# Remodelling a three-helix minibinder against MraZ

The target is MraZ from Clostridia, a bacterial transcriptional regulator that binds DNA; the chain used here may be only one domain of it. Its sequence is: MIFPKTGGNPEETEEDMSFVGSYVHGMDSKKRVFVPSKFRDELGKEFYITRKFDSYLSVYTAEDWEAYVDKISRLPEADAEEFQDFILGAAQKCVPDASGRIILDDKLMKHAHIDKDTNIVFVGAGKQIRIWSEALWNEREQTRDFEKMREIMRQYGL

The binder is an 84-residue minibinder made of three helices. The starting sequence is: NSEALEKSMQEMERAYRAQLRMLIEGKTPEEREERLRQGQEALRQAAERAEEELEESSEGAREVVELGEKYIQSLQEAYEILFV

This is the structural model for those sequences.
């Protein structure tokens, strides 16, 4: 199964398509956190962070954000309006400082259960980066159901 | 005829919107995945029923099958937009 990216028909170049690995950073006294150096070049000078319905945040390049906004705006408004408001209304445009640090909006921190004492995990999830609190990331690792994961992978021929 | 085709297309649109609402109401990752699967199957069945109500091998029957495939893909895309 192919998961399409937005855009036209040109043959897709897969250069720098993968974000991989996990990187843990704490926040400083001004609630600034480093964006992992491994991700900065591909993310560019500005990028977007938002939430969905699980307790992590999604990070989009400016190009991917534009495509995402276009896609979500096409859902039937009567059926998806609340979700569009929830996701787009919480979005934060991020421009890292000279040292590569950002400050997350309080609404996004609350959604992901991040406070000033929380370590933050940046997770490369292939085509996107996710931001987790370290506690929730570790809890997810401890509660994985490997039998269920194997069944799902089998359904996708993996 | 064109009346039967229009009715079939309206029924398929209603089926799609119903499945989209059910998907959106899923509260856990597991429930959302199950509702996606069930919704795509329901759309497939609706397209088959709509095709049977039209003249065999007609342009209208082909259009309904293509519309069903489009709605199945649209439900997949909505799942990815909202939950992935």

The site combines greasy and charged patches. Target residues Tyr68, Lys71 and Ile72 lie on one helix, Asp79 and Phe83 on helical segments further along, and Phe53, Asp54, Leu75 and Pro76 in loops. Lys148 sits on another helix. The binder's helix 1 faces Asp79, with Arg17 and Arg21 both salt-bridged to it. Helix 2 places Arg32 against Asp54, and the end of helix 3 covers the greasy patch.

Everything below is computed, not measured: the structures are predictions, and each effect on binding is inferred from how a structure prediction model judged the interface. The starting design is the first incumbent.

## 1. Glu80Gln and Ile81Phe

I'd call Glu80Gln with Ile81Phe a predicted loser for binding the target, and the incumbent stays. Both residues are on helix 3. In the incumbent, Glu80 only grazes target Lys52, while Ile81 lies against Tyr68, Lys71, Ile72 and Leu75 and its backbone hydrogen-bonds to Tyr68. The mutant has no reliably placed interface. Phenylalanine is also greasy, so its larger size may be the difficulty, though the pair cannot be separated.

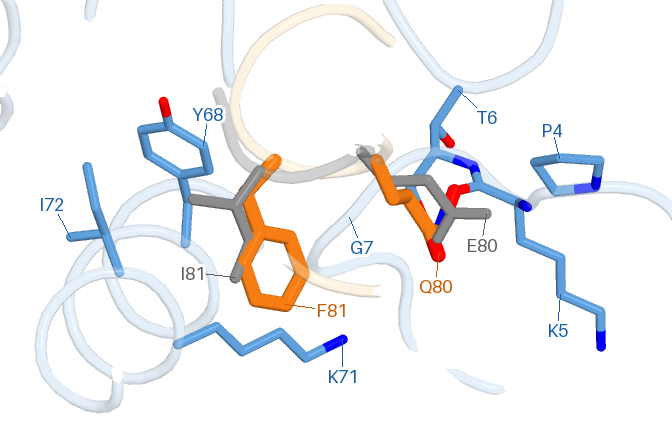
Close-up of Ile81Phe and Glu80Gln, with old side chains gray, new ones orange, and target residues including Tyr68, Lys71 and Ile72 blue. Here and below, any dashes link polar atoms that lie close in one sampled model; the text counts only contacts that most of the models share.

## 2. Ile81Arg and Val84Leu

It would seem that Ile81Arg with Val84Leu leaves predicted affinity for the target far lower, so neither substitution is kept. Ile81 again starts among Tyr68, Lys71, Ile72 and Leu75 of the target, and Val84, in the tail after helix 3, gives a backbone hydrogen bond to Lys52. Neither contact can be read with confidence in the mutant. Arginine probably suits this spot poorly, being charged where the surroundings are largely greasy and already include a lysine.

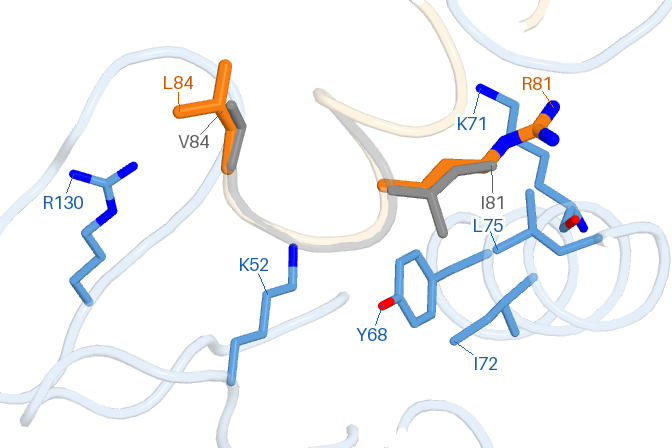
Close-up of Ile81Arg and Val84Leu, laid onto the earlier design's pose, with target residues including Lys52, Tyr68, Lys71 and Ile72.

## 3. Arg17Phe and Arg21Met

Under Arg17Phe with Arg21Met, modelled affinity for the target goes down, and the incumbent stands. Both arginines sit on helix 1 and form salt bridges with target Asp79. The replacements are uncharged, so neither can restore that pairing, which is the likely cost. The model does not settle on a trustworthy interface for this mutant.

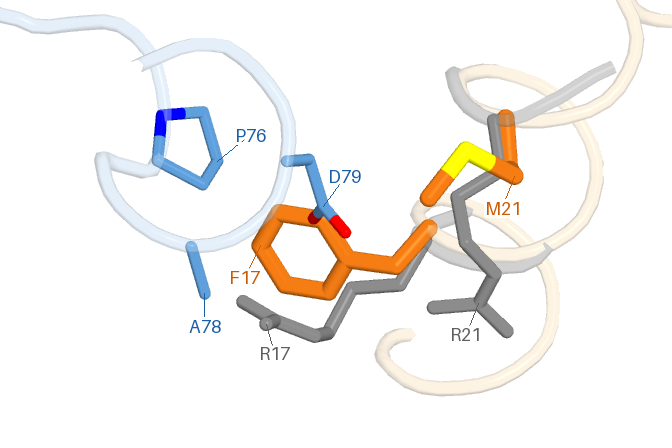
Close-up of Arg17Phe and Arg21Met, laid onto the earlier design's pose, with target residues Pro76, Ala78 and Asp79.

## 4. Ile24Val and Val84Pro

I'd call Ile24Val with Val84Pro a heavy loser for binding the target, as predicted; the incumbent is unchanged. Ile24, on helix 1, touches target Asp79 and Phe83, and Val84 holds its backbone hydrogen bond to Lys52. The mutant's interface is not confidently placed. Proline has no backbone NH to donate, which may hurt in the tail, but valine's smaller side chain at 24 could contribute too.

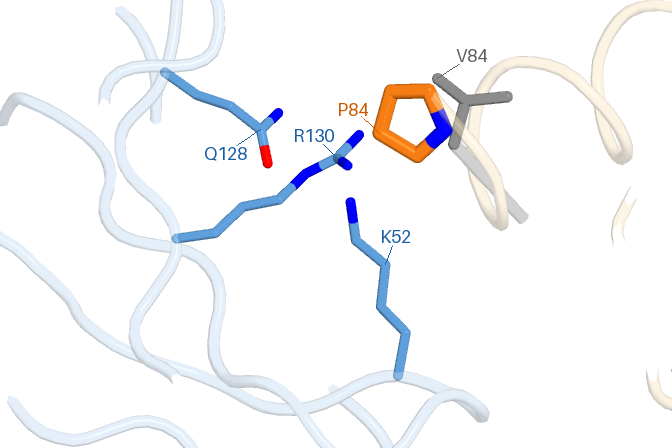
Close-up of Val84Pro, with target residues Lys52, Gln128 and Arg130.

## 5. Glu77Ile and Leu82Gly

It would seem that Glu77Ile with Leu82Gly leaves predicted affinity for the target far higher, and both substitutions carry forward into a new incumbent. On helix 3, Glu77 had no lasting partner, whereas Ile77 rests against target Lys71 and Leu75. Leu82 gives up Leu75 and Phe83, and Gly82 forms a backbone-to-backbone hydrogen bond with Phe53. Elsewhere, binder residues Tyr16, Ile24 and Phe83 gain contacts with target Asp79, Phe53 and Asp54 respectively. A greasy residue at 77 and a minimal one at 82 both look plausible as causes, but nothing here divides the credit.

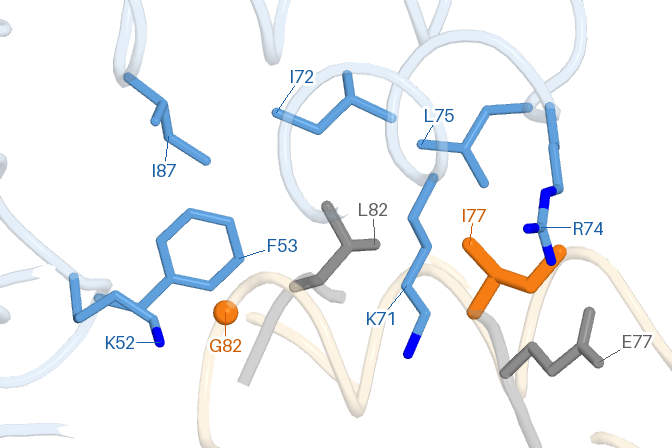
Close-up of Leu82Gly and Glu77Ile, with target residues including Phe53, Lys71 and Leu75.

## 6. Tyr16Phe and Ile77Val

Under Tyr16Phe with Ile77Val, predicted affinity for the target goes down, and the incumbent is retained. Tyr16, on helix 1, touches Pro76 and Asp79 and hydrogen-bonds to Asp79; Phe16 keeps only Pro76. Val77 still meets Lys71 and Leu75, as Ile77 did. The contacts point towards the missing tyrosine hydroxyl, although the smaller side chain at 77 may also matter.

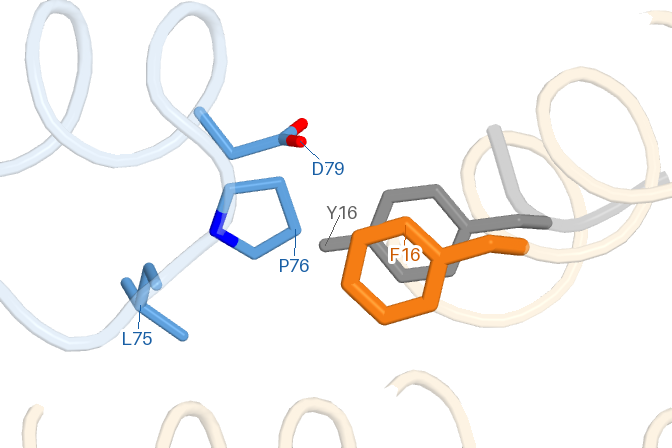
Close-up of Tyr16Phe, with target residues Leu75, Pro76 and Asp79.

## 7. Glu30Ser and Ser74Gln

I'd call Glu30Ser with Ser74Gln a severe loser for binding the target in the model's view, and the incumbent holds. At the start of helix 2, Ser30 has the same faint contact with target Lys148 that Glu30 had. On helix 3, Gln74 still touches Pro76, as Ser74 did, while Tyr16 loses its own contact with that proline. Serine does remove a negative charge near a lysine, but these contacts don't explain so large a drop.

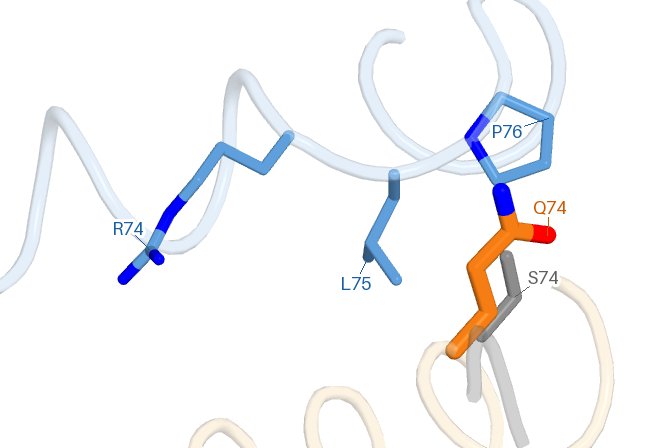
Close-up of Ser74Gln, with target residues Arg74, Leu75 and Pro76.

## 8. Ile24Met and Ala78Val

It would seem that Ile24Met with Ala78Val leaves predicted affinity for the target higher, and both join the incumbent. Met24 keeps Phe53 but gives up target Phe83. On helix 3, Val78 keeps Phe83 and adds Leu75, probably because it offers more greasy surface than alanine. Glu30 gains Ile152, while Tyr16, Ile81 and binder Phe83 each lose one contact, with Asp79, Leu75 and Asp54 in turn. The gain belongs to the pair.

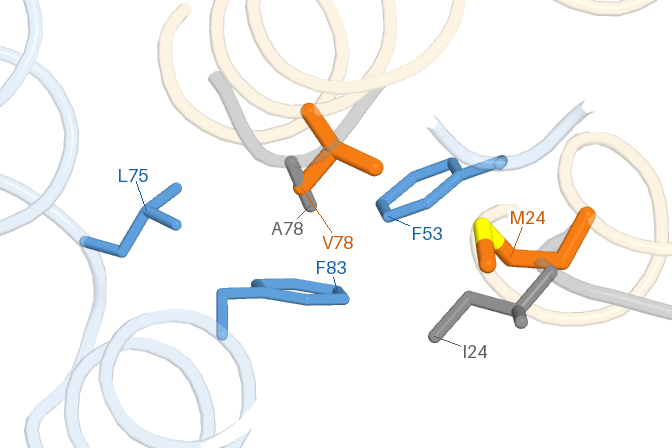
Close-up of Ala78Val and Ile24Met, with target residues Phe53, Leu75 and Phe83.

## 9. Arg37Leu and Phe83Lys

Under Arg37Leu with Phe83Lys, predicted affinity for the target goes down sharply, and neither substitution is adopted. Arg37, on helix 2, has only marginal contact with target Gln155 and Tyr156. Binder Phe83, at the end of helix 3, lies against target Phe53 and makes a backbone hydrogen bond to Tyr56. The mutant's interface cannot be placed reliably. Exchanging an aromatic ring for a charged chain beside Phe53 is the likelier problem.

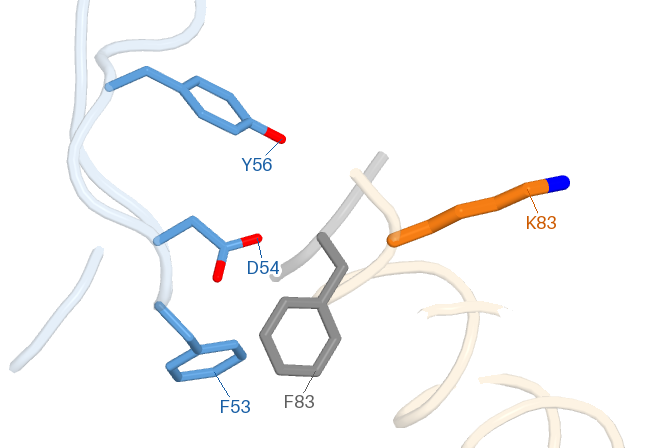
Close-up of Phe83Lys, with target residues Phe53, Asp54 and Tyr56.

## 10. Tyr16Ile and Lys70Tyr

I'd call Tyr16Ile with Lys70Tyr a clear loser for binding the target, with a large predicted drop; the incumbent remains. Tyr16 starts with Pro76 and a hydrogen bond to Asp79, and Ile16 has no lasting contact. On helix 3, Tyr70 rests on Pro76 and its side chain hydrogen-bonds to the backbone of target Arg74, more than Lys70 managed. Glu30 loses Met149. Isoleucine cannot make tyrosine's hydrogen bond, and the new contacts at 70 evidently don't compensate.

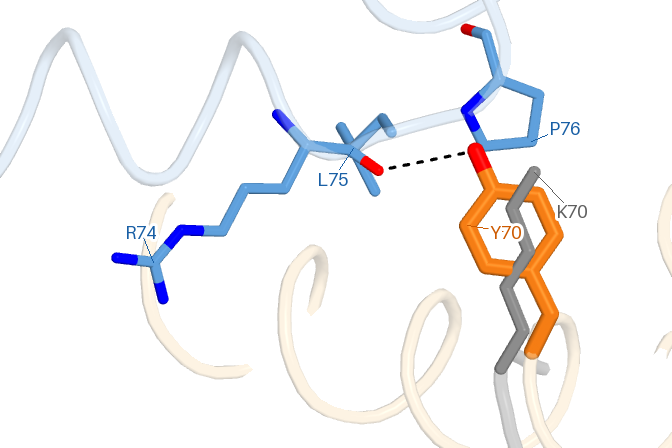
Close-up of Lys70Tyr, with target residues Arg74, Leu75 and Pro76.

## 11. Arg37Gln and Gly82Phe

It would seem that Arg37Gln with Gly82Phe leaves predicted affinity for the target lower, so the incumbent is kept. Gln37 loses Arg37's faint contacts. Phe82 reaches target Phe53, Phe83, Phe86 and Ile87, but the backbone-to-backbone hydrogen bond with Phe53 disappears. Glu30 loses Met149, Ile81 loses Phe83, and binder Phe83 loses its backbone hydrogen bond to Tyr56. The bulk of the new ring may disturb its neighbours, outweighing the greasy contact it adds.

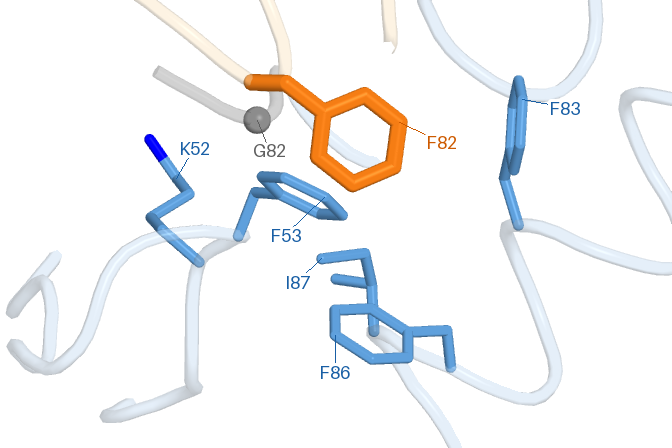
Close-up of Gly82Phe, with target residues including Phe53, Phe83, Phe86 and Ile87.

## 12. Glu30Asp and Glu34Gln

Under Glu30Asp with Glu34Gln, predicted affinity for the target holds steady, and the incumbent is not replaced. Glu30 touches Lys148, Met149 and Ile152; the shorter Asp30 keeps only Lys148. Position 34, also on helix 2, has no lasting target contact with either residue. Tyr16 regains contact with Asp79, while binder Phe83 loses its backbone hydrogen bond to Tyr56. Keeping a negative charge near Lys148 may be why the change is tolerated.

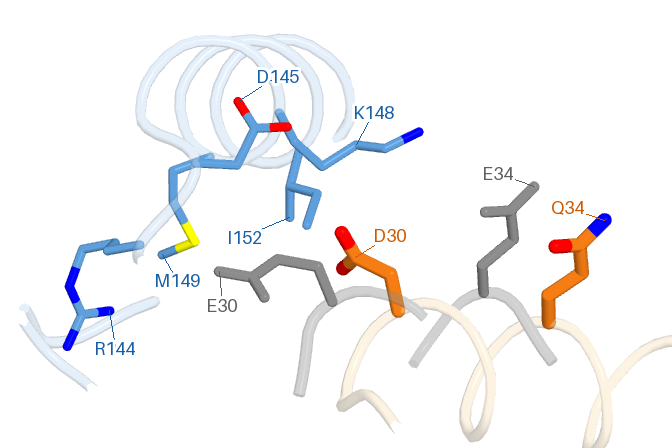
Close-up of Glu30Asp and Glu34Gln, with target residues including Lys148, Met149 and Ile152.

## 13. Glu30Lys and Ile81Arg

I'd call Glu30Lys with Ile81Arg a strong loser for binding the target, by prediction, and the incumbent stays in place. Glu30 begins against Lys148, Met149 and Ile152. Ile81 lies among Tyr68, Lys71, Ile72, Phe83 and Ile87, with backbone hydrogen bonds to Lys52 and Tyr68. No dependable interface emerges for the mutant. Each substitution brings positive charge close to a target lysine, a plausible source of repulsion.

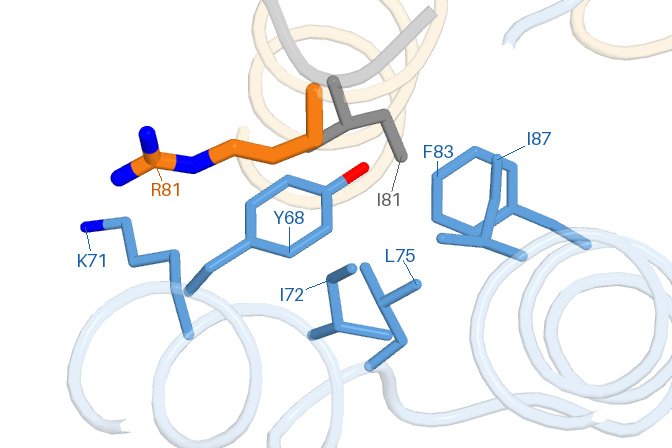
Close-up of Ile81Arg, with target residues including Tyr68, Lys71, Ile72 and Phe83.

## 14. Pro29Gly and Arg37Leu

It would seem that Pro29Gly with Arg37Leu leaves predicted affinity for the target where it was, and the incumbent is not replaced. Both positions are on helix 2, and both lose only faint contacts: Pro29 with Arg140, Arg37 with Gln155 and Tyr156. Tyr16 gains Asp79, and Lys70 and Tyr71 gain Pro76, while Glu30 loses Lys148 and Met149. Residues that contribute so little are probably easy to exchange.

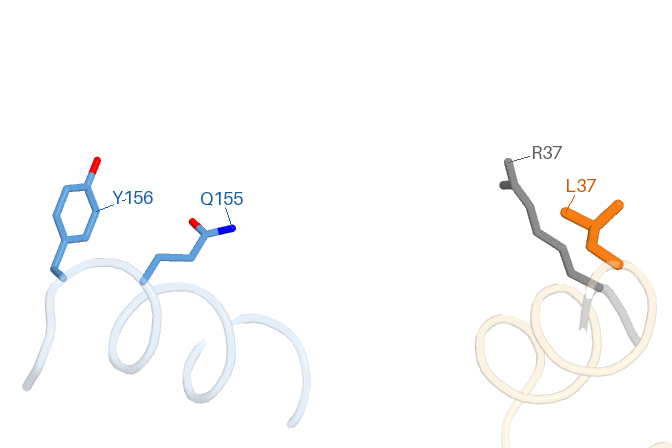
Close-up of Arg37Leu, with target residues Gln155 and Tyr156.

## 15. Tyr16Lys and Glu80Gln

Under Tyr16Lys with Glu80Gln, predicted affinity for the target goes down by a wide margin, and the incumbent stands. Lys16 forms a salt bridge with Asp79 but loses Pro76, and Arg17 loses its own salt bridge with that aspartate. Gln80 replaces a salt bridge to Lys71 with a hydrogen bond. Ile77 gains Arg74 and Val78 gains Phe53, while Glu30 loses Met149. Lys16 and Arg17 may be competing for one negative charge.

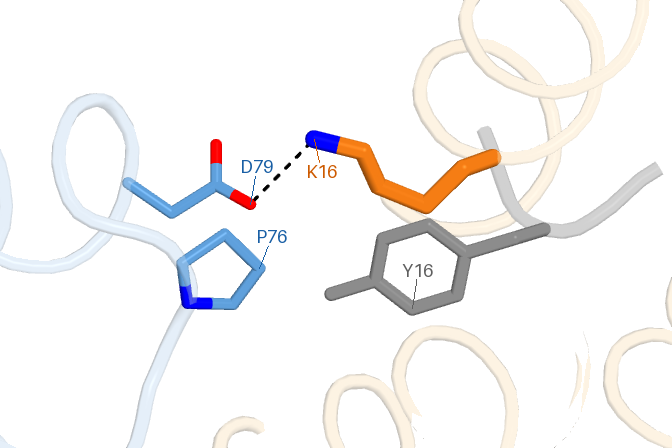
Close-up of Tyr16Lys, with target residues Pro76 and Asp79.

## The final design

The best design is the incumbent from mutant 8, carrying Glu77Ile, Leu82Gly, Ile24Met and Ala78Val. It is predicted to bind far better than the starting design, through a confidently modelled interface. Its sequence is: NSEALEKSMQEMERAYRAQLRMLMEGKTPEEREERLRQGQEALRQAAERAEEELEESSEGAREVVELGEKYIQSLQIVYEIGFV

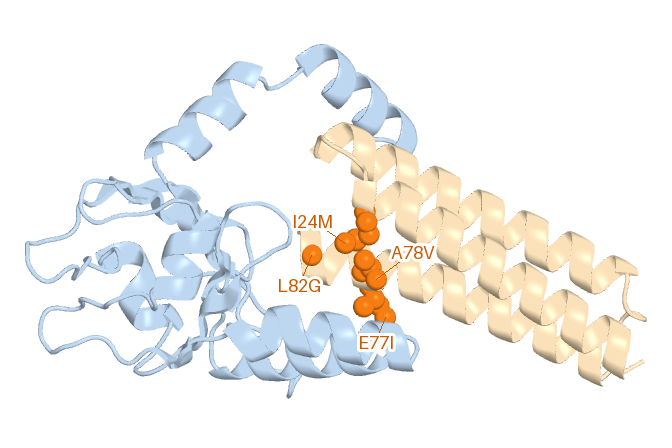
The whole final complex, target pale blue and binder pale orange, with side chains that differ from the start as orange spheres.

## What this target wants from a binder

The predictions favor a greasy end to helix 3. Position 81 carries much of it: isoleucine fits among Tyr68, Lys71 and Ile72, and every mutant with phenylalanine or arginine there does worse. Isoleucine at 77 and valine at 78 extend the patch over Leu75, and an aromatic residue at 83 suits Phe53. Position 82 seems to want glycine, close to Phe53's backbone; both leucine and phenylalanine appear in weaker designs. The tail at 84 is best left as valine, though its replacements were never tried alone.

On helix 1, position 16 favors tyrosine, which combines an aromatic ring for Pro76 with a hydrogen bond to Asp79. Phenylalanine, isoleucine and lysine each fail to keep both, and each comes with a predicted loss. Arg17 supplies the positive charge for Asp79, and methionine works at 24 alongside Val78.

On helix 2, an acidic residue at 30 suits Lys148, and Arg32 pairs with Asp54, though position 32 was never varied. Glu80 pairs with Lys71; glutamine there appears only in losing pairs, so its own cost is uncertain. Positions 29, 34 and 37 look more forgiving.

What to avoid is positive charge near Lys71 or Lys148, bulk at 82, and trading Tyr16 for a side chain that does only half its job. Most substitutions were made in pairs, so these are leanings rather than rules, and only experiment can show whether the design binds.